Researcher: How does a small protein grip a surface where nonpolar side chains and exposed strand backbone lie among charged residues? Covering the oily parts releases water, but any charge or polar group buried along the way needs a partner. That is the problem posed by a BFN domain-containing protein from Chitinophaga.

The target sequence is: MSVFSITLESLSIITYKAYNPVEEKEDYSGELRVAAIIRVSAASKKVAVVIKAEGYIRTGKGTQMIPVGYIETLTEFLTETGTANVKAGRKPVALTAEMENYLIGIAYNSTRGLLCERGRNDLMGAIVLPLVAPEKIVREVLQDT

The starting minibinder, of 78 residues, is: SEDFFDDDGRSREAFLEFALRWLGKRALRRYLARELRGELSAAHVFFYRRRGGRLVSRAVEVSPEEVERFLDDYEAAQ

Folding the sequences together gives this model.
Amino acid sequence: MSVFSITLESLSIITYKAYNPVEEKEDYSGELRVAAIIRVSAASKKVAVVIKAEGYIRTGKGTQMIPVGYIETLTEFLTETGTANVKAGRKPVALTAEMENYLIGIAYNSTRGLLCERGRNDLMGAIVLPLVAPEKIVREVLQDT
Amino acid sequence: SEDFFDDDGRSREAFLEFALRWLGKRALRRYLARELRGELSAAHVFFYRRRGGRLVSRAVEVSPEEVERFLDDYEAAQ
């Protein structure tokens, strides 16, 4: 079954936490770890993409990463299939890899903006999500039955 | 040489721990079992560095061999 059209239905922040473990004026380096969960609902013709991102820093000469924050966002899509009347088959909607990557790209880019604004006063919000090809974002795909 | 990034593998391992925590072992094994072109074997760690008020970042790849070794070590440790 293929998806013929997609509508972006909603975008929201599920969780945001900021710790601000250091003063802003020091040089530091850090890491951002990102993963995606795609949840497909056959009953409602929806696909939800959750982006999860955690931020860490290393200050000075230390080797330990210190958490700076976490964001989890939800992007919901309404989908339509081009399936003719073939049968009211109950098969779950299967996303192609190309469609998964397309939806993750939208969700990831949207998360970049949400993080910048929600965290505008935090170290976490100073992390700008890098430009990344969506296929390189690790993901899990879950089917609702 | 590289201003931003530590190349000793610790960041890659920490990313795999993160991915295991959020996605579970099944997601990581699906990367290992990918049959597509054999080239999509990366899980990614994203780095940034703040220097003089300027932020820079880039993606770093994790190889399928790193994922496999991580999962083997995890299962052995129980």
């Amino acid at each position: 079954m293929s998806v013929f059209s997609i509508t972006l239905e909603s975008l929201s922040i599920i969780t945001y936490k900021a710790y601000n473990p250091v003063e802003e004026k020091e040089d530091y380096s850090g890491e951002l770890r990102v993963a995606a969960i795609i949840r497909v609902s056959a009953a409602s013709k929806k696909v939800a993409v959750v982006i999860k991102a955690e931020g860490y820093i290393r200050t000075g000469k230390g080797t330990q990463m210190i958490p700076v924050g976490y964001i989890e966002t939800l992007t919901e899509f309404l989908t339509e299939t081009g399936t003719a009347n073939v049968k009211a088959g109950r098969k779950p909607v299967a996303l192609t890899a190309e469609m998964e990557n397309y939806l993750i790209g939208i969700a990831y880019n949207s998360t970049r903006g949400l993080l910048c604004e929600r965290g505008r006063n935090d170290l976490m919000g100073a992390i700008v999500l890098p430009l990344v090809a969506p296929e390189k974002i690790v993901r899990e795909v879950l089917q609702d039955t | 040489s590289e201003d931003f990034f530590d190349d000793d593998g610790r960041s890659r391992e920490a990313f795999l721990e993160f991915a295991l925590r959020w996605l579970g072992k099944r997601a990581l094994r699906r990367y290992l079992a990918r049959e597509l072109r054999g080239e999509l074997s990366a899980a990614h760690v994203f780095f940034y560095r703040r220097r003089g008020g300027r932020l820079v970042s880039r993606a770093v790849e994790v190889s399928p061999e790193e994922v496999e070794r991580f999962l083997d070590d995890y299962e052995a440790a129980q």

Modeller: All structures and outcomes here are computed predictions, and real binding may differ. The binder starts with two helices against the target and its first strand paired with a target strand. Each variant is made from the best design so far, the incumbent, and compared with it.

Researcher: What does F18H do in the binder's first helix?

Modeller: Computed binding goes down sharply. F18 lies across target R33, V34, A35 and E54, and with histidine the binder has no reliable placement. The smaller, more polar ring probably covers this stretch of strand poorly.

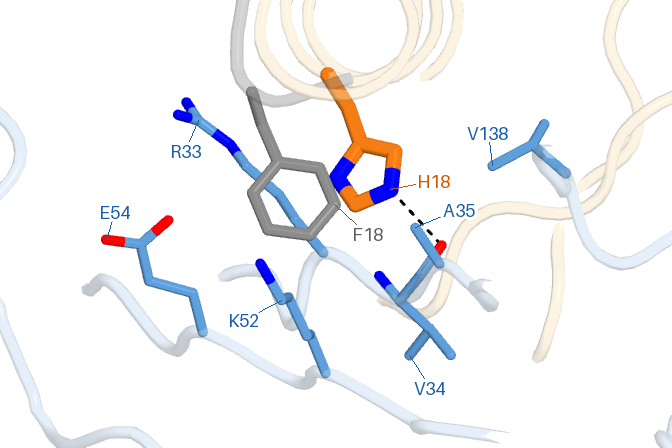
F18H, with the old side chain gray, the new one orange, and target residues including R33, V34, A35 and E54 blue. These views use one predicted model apiece and draw its polar contacts as dashes; some don't hold up in repeat predictions, and the text doesn't count them.

Researcher: What about D6T+L55E, in a loop and the second strand?

Modeller: That variant is inferior by the score. D6 has no stable contact, and T6 only grazes target R58. L55 brushes target A126, I127 and V128, while E55 reaches just A126. Binder W22 also loses its hydrogen bond to target E54. A charge beside that nonpolar patch may be costly, but neither replacement is isolated.

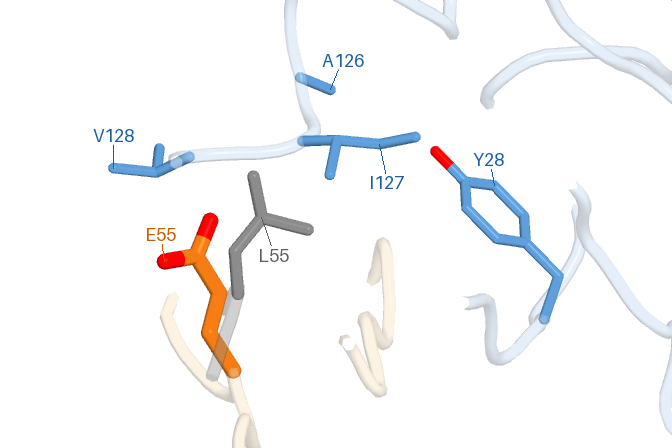
L55E beside target A126, I127 and V128.

Researcher: And A27E, in the second helix?

Modeller: It is predicted to destabilize the complex greatly. A27 rests against target E140, and the variant finds no dependable bound position. A longer, negative side chain would plausibly both crowd and repel that glutamate.

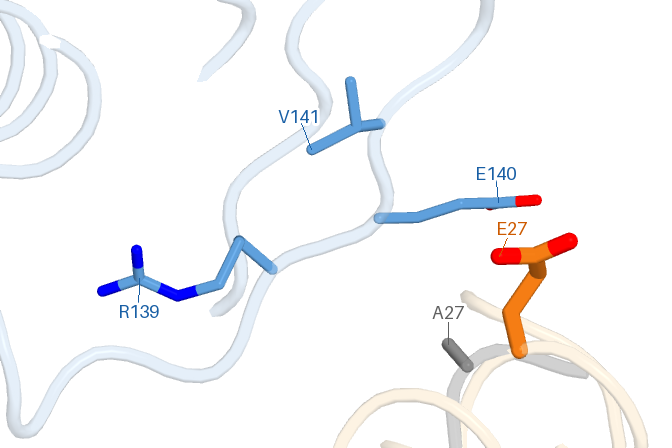
A27E beside target R139, E140 and V141.

Researcher: How does R10Q+Y48E fare?

Modeller: The modelled interface deteriorates. In the first helix, Q10 gives up a faint contact with target T63. In the first strand, Y48 nestles among target Y28, G30, E31, I57 and I127 and hydrogen-bonds to the backbone of G30 and Y56, whereas E48 meets only S29. Binder H44 and F47 gain contacts, but losing the ring may outweigh them.

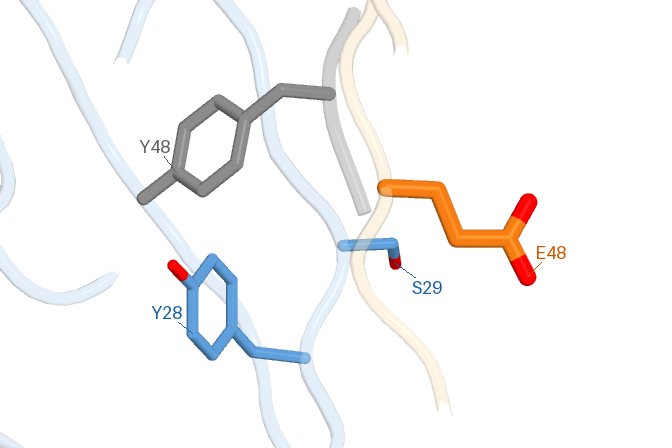
Y48E near target Y28 and S29, with the old binder overlaid on the new pose.

Researcher: What happens with S11R in the first helix?

Modeller: Computed binding goes down steeply. The serine's hydrogen bond to target E31 becomes a salt bridge, but the arginine also approaches target R58. Its bulk and the nearby like charge may cost more than the bridge returns.

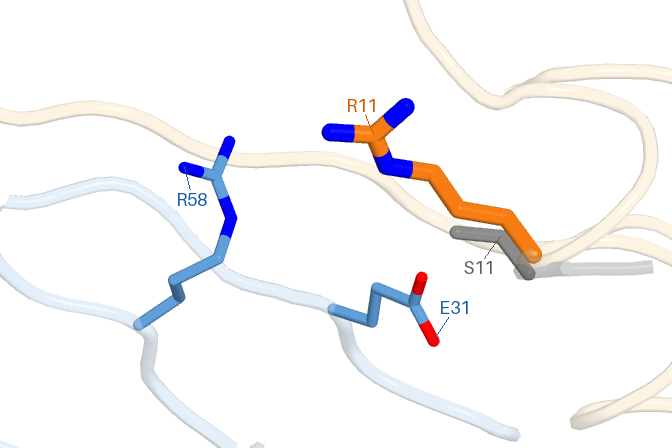
S11R with target E31 and R58.

Researcher: And F15D, a turn further along?

Modeller: It is far inferior by the score. F15 leans on target R33 and V138, and with aspartate no convincing complex emerges. Although an acid might pair with arginine, the site seems to need a ring covering the valine and the arginine's hydrocarbon stem.

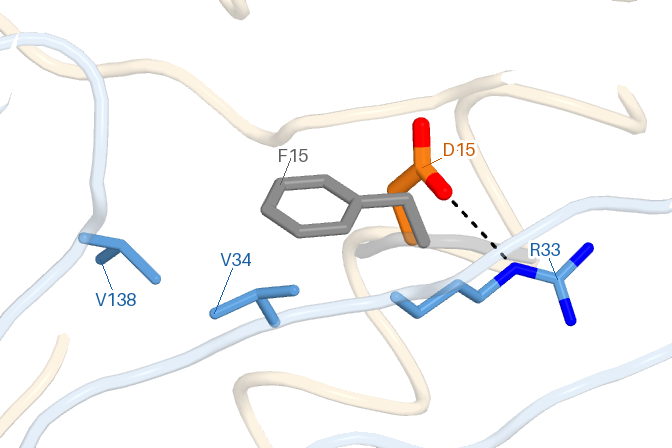
F15D near target R33, V34 and V138.

Researcher: What does Y31F do in the second helix?

Modeller: The modelled interface improves, and this variant becomes the incumbent. Y31 sits against target V138, while F31 only skims E135 and K136, and binder F4 gains contact with target S29. Dropping the hydroxyl may make the ring easier to bury, though the contacts do not clearly explain the gain.

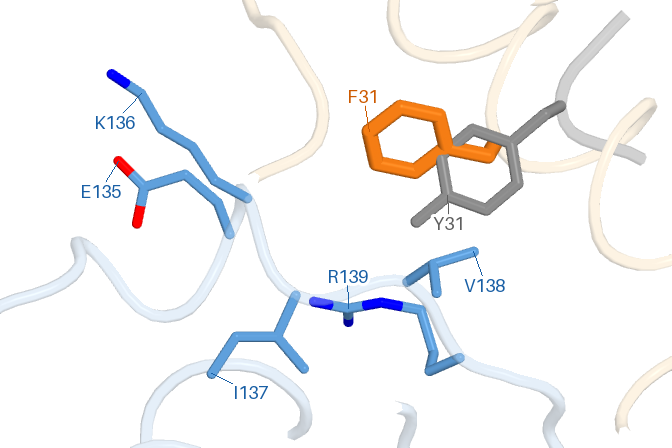
Y31F near target E135, K136 and V138.

Researcher: With F31 in place, what about A14V?

Modeller: It is predicted to destabilize the complex severely. A14, in the first helix, lies just within reach of target E31 and R33, and valine leaves the binder's placement uncertain. There may be no room for a branched side chain, and valine also suits helices less well.

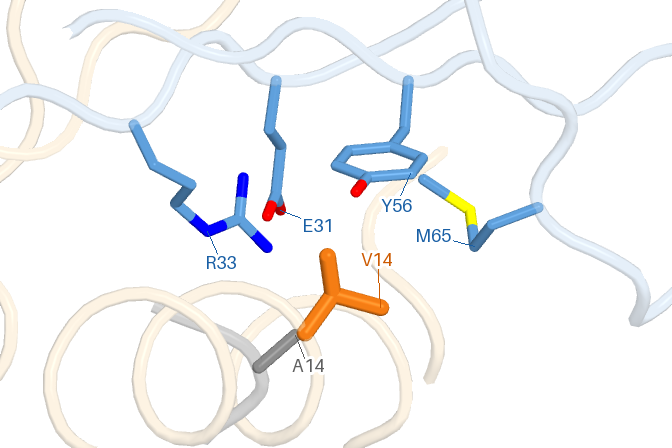
A14V near target E31, R33, Y56 and M65.

Researcher: And S11A?

Modeller: Computed binding goes down a long way. In this incumbent the serine only brushes target E31, as does alanine, so the contacts leave the loss unexplained. Taken with S11R, it suggests a preference for a small, polar side chain.

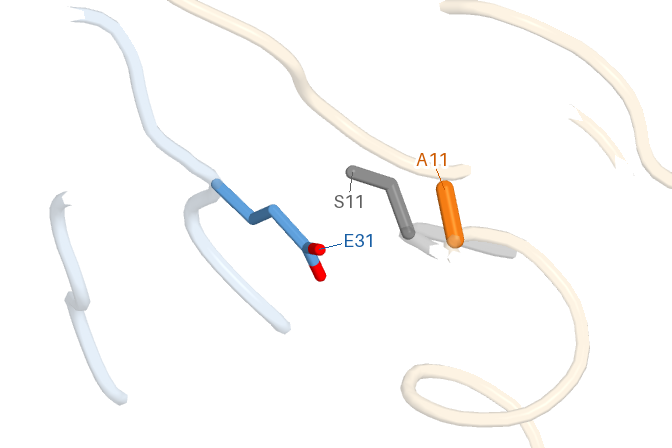
S11A beside target E31.

Researcher: What follows from F47A in the first strand?

Modeller: The modelled interface deteriorates greatly. The strand sits differently in this incumbent, with F47 taking Y48's former place among target Y28, G30, E31, I57 and I127. Alanine scarcely reaches G30 and E31, and the backbone hydrogen bond to G30 disappears. Emptying that site probably outweighs new contacts from binder F5 and R26.

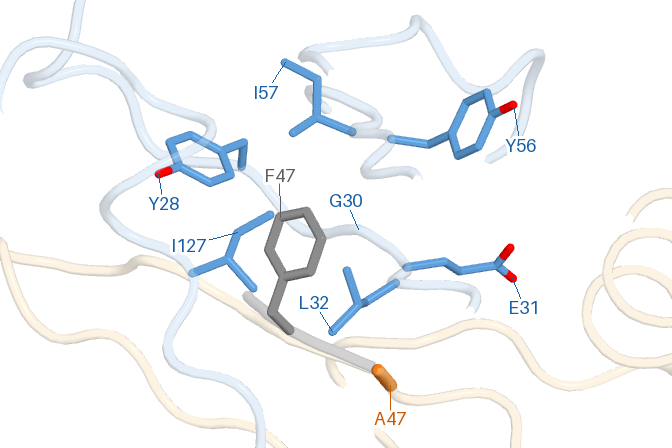
F47A among target Y28, G30, E31, I57 and I127.

Researcher: How about R34K in the second helix?

Modeller: It is much inferior by the score. R34 forms a salt bridge with target E100, despite lying near target R139, while lysine holds no lasting contact. Arginine's reach and broad hydrogen-bonding tip appear to matter beyond its charge.

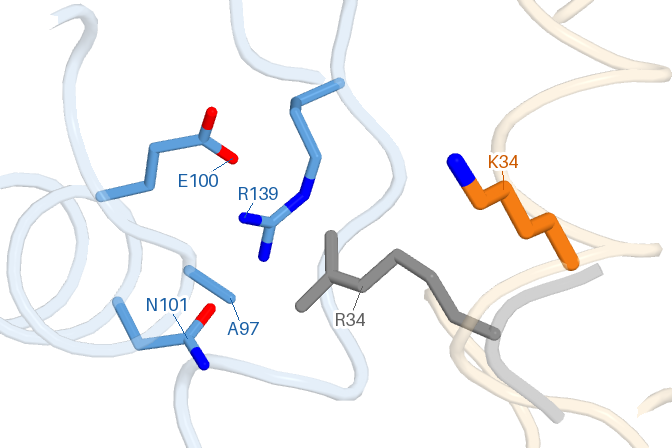
R34K near target E100 and R139.

Researcher: What does Y48F+G52D do?

Modeller: Computed binding goes up sharply, making this the incumbent, with Y31F retained. The binder shifts. Where Y48 was resting on target S29, F48 also engages Y28, G30, E31, L32, I57 and I127, pairing its backbone with G30. In the loop, D52 gains a backbone hydrogen bond to target D27 despite their like charges, where glycine had no steady partner. Binder L40, S41 and A43 settle against target R139, E135 and V138 respectively, while a few contacts elsewhere lapse. A ring without the hydroxyl may seat better, but the credit belongs to the pair.

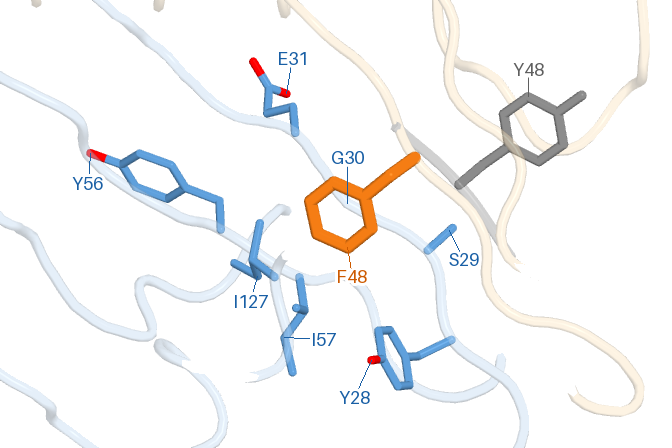
Y48F among target Y28, S29, G30, I57 and I127, with the old binder overlaid on the new pose.

Researcher: From there, what about W22L+H44E?

Modeller: The pair is predicted to destabilize the complex. In the first helix, L22 still touches target K52 but lacks tryptophan's hydrogen bond to E54 and the backbone one to K52. In the first strand, E44 keeps histidine's backbone pairing with target K136 and adds a salt bridge, yet binder F46 loses target K136 and I137. The added charge pairing apparently cannot cover the losses.

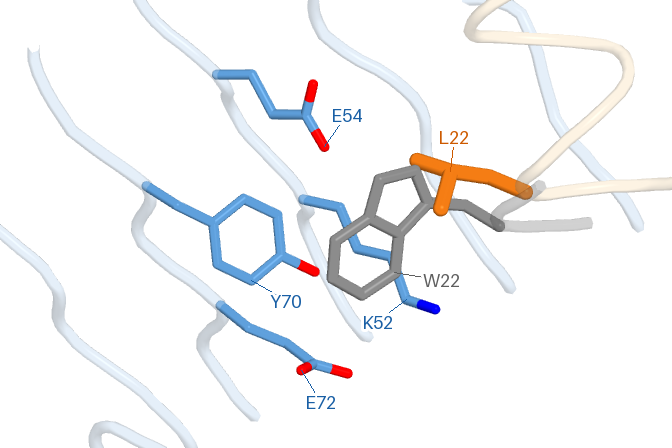
W22L near target K52, E54, Y70 and E72.

Researcher: And S41P, in the loop before the first strand?

Modeller: The modelled interface deteriorates markedly. Proline keeps serine's contact with target E135 and adds K136, but binder A43 leaves target V138, F46 leaves target K136, and W22 loses its bond to target E54. Proline's rigid backbone may pull other residues out of position.

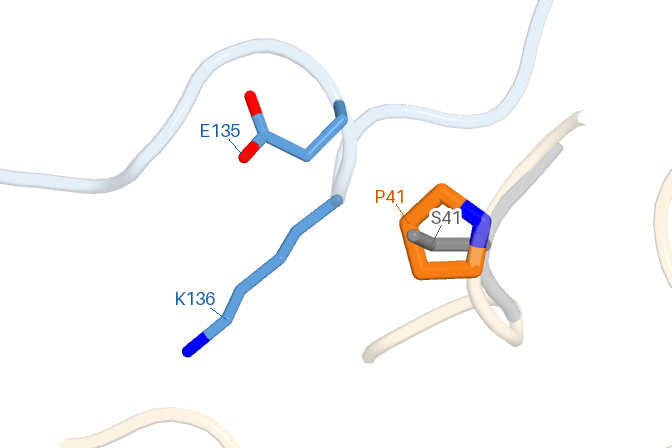
S41P beside target E135 and K136.

Researcher: What about R12K+W22L, both in the first helix?

Modeller: That variant is far inferior by the score. Neither residue at position 12 holds on to the target. L22 touches target A35, I37 and K52, but the hydrogen bonds to K52 and E54 are gone, and binder F46 again loses target K136. Nonpolar contact seems a poor substitute for those bonds, though either replacement could contribute.

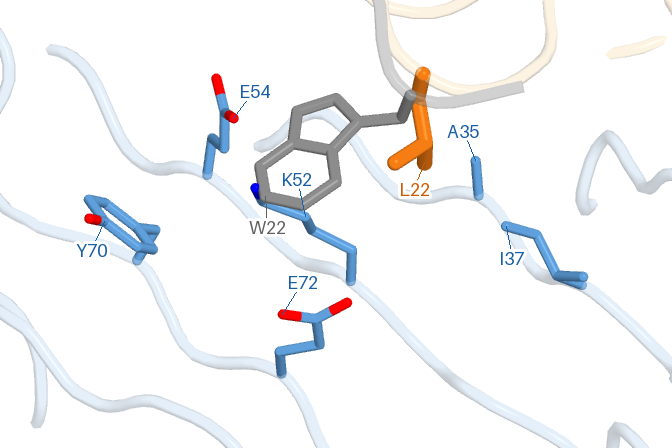
W22L near target A35, I37, K52 and E54.

Researcher: How does F4D+A27M compare?

Modeller: Computed binding goes down heavily. F4, in the opening loop, touches target S29 and makes a backbone hydrogen bond to R58, and D4 does neither. M27 keeps alanine's contact with target E140 and reaches L142, while binder D6 gains a salt bridge to target R58. The lost ring, the added bulk at 27, or both could be responsible.

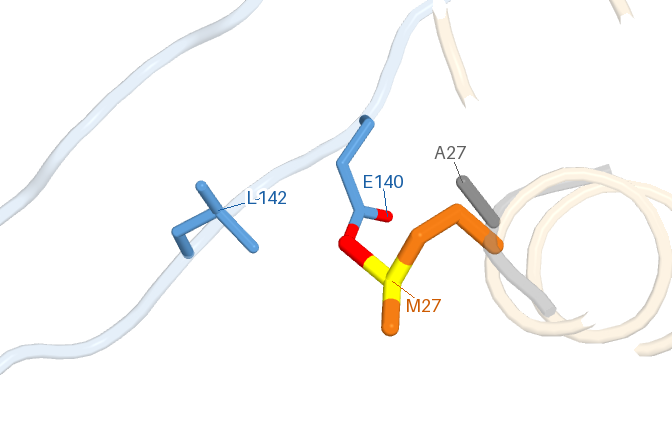
A27M beside target E140 and L142.

Researcher: What does W22L do alone?

Modeller: It is inferior by the score. Leucine stays against target K52 without either hydrogen bond, and binder F46 loses target K136. This supports a role for tryptophan's large ring and its NH donor. The drop is smaller than with R12K+W22L, suggesting a cost of R12K that its contacts do not explain.

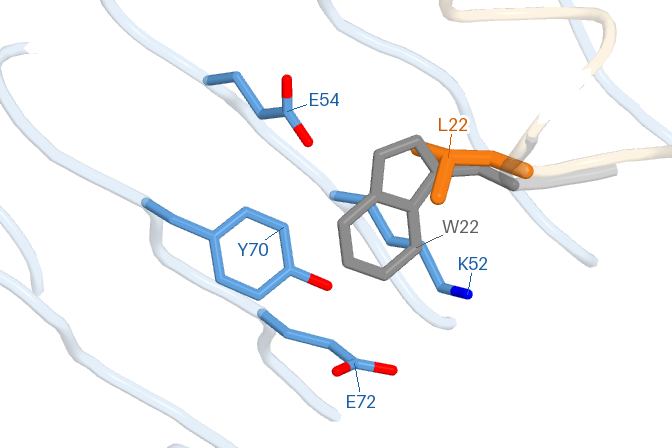
W22L with target K52, E54, Y70 and E72.

Researcher: And E39M+L40F, in the loop after the second helix?

Modeller: They are predicted to destabilize the complex strongly. E39 only grazes target A97, whereas M39 lies against E135. L40 rests on target R139, whereas F40 merely skims E135. Binder S41 and A43 lose contacts, and H44 loses its backbone pairing with target K136, so the pair seems to unseat this segment.

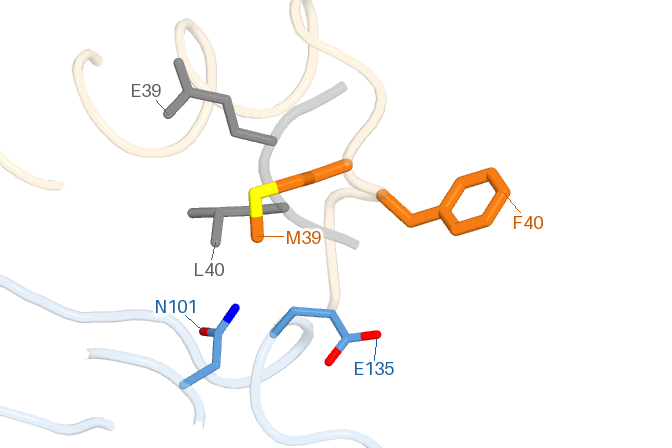
E39M+L40F near target N101 and E135, with the old binder overlaid on the new pose.

Researcher: What does H44E do alone?

Modeller: Computed binding goes down. Glutamate preserves the contact and backbone pairing with target K136, but here forms no salt bridge to it, although binder E61 does. Binder F46 loses target K136 and I137, as in W22L+H44E, so histidine may help keep that nearby ring seated.

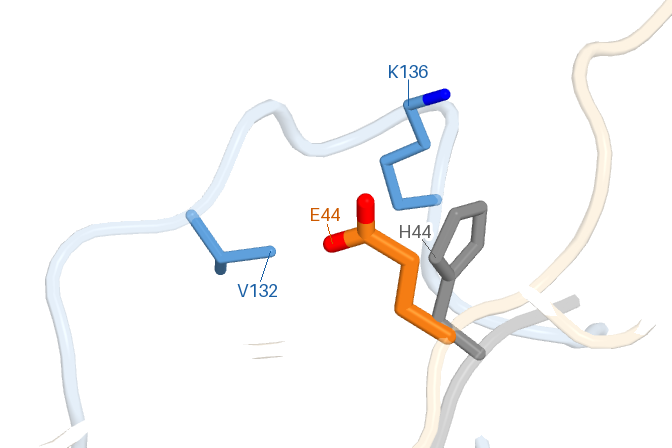
H44E near target V132 and K136.

Researcher: Which design is best overall?

Modeller: The one carrying Y31F+Y48F+G52D, which is far superior to the start by the score and has a confidently predicted interface.

Its sequence is: SEDFFDDDGRSREAFLEFALRWLGKRALRRFLARELRGELSAAHVFFFRRRDGRLVSRAVEVSPEEVERFLDDYEAAQ

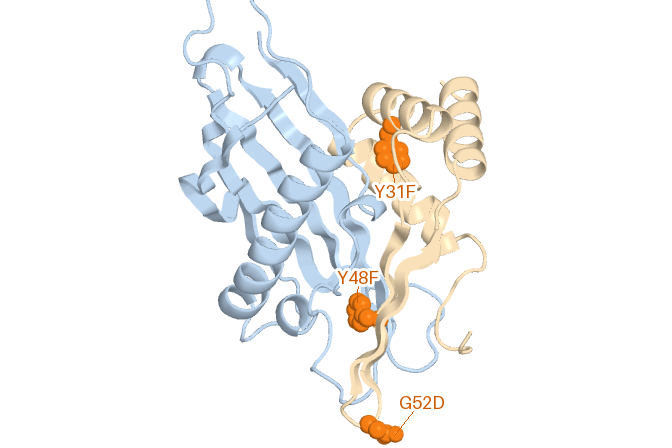
The whole final complex, with the target pale blue, the binder pale orange and side chains that differ from the start as orange spheres.

Researcher: What does this target want from a binder?

Modeller: The predictions favor a strand whose backbone pairs with the target at binder positions 44, 46, 48 and 50, with aromatic rings covering the neighboring surface. F48 fills the site around target Y28, I57 and I127, favored together with D52, while F46 covers target V34, P130 and V132 and F47 lies on target E31. On the helices, they favor phenylalanine at 15, 18 and 31, tryptophan at 22 bonding to target E54, serine at 11 for target E31, and arginine at 34 for target E100.

They also favor keeping alanine at binder positions 14 and 27, histidine at 44, and the loop from 39 to 41 as it is. They argue against trading interface rings for small or charged side chains, putting an acid beside target E140, or adding a salt bridge at the expense of the surrounding fit.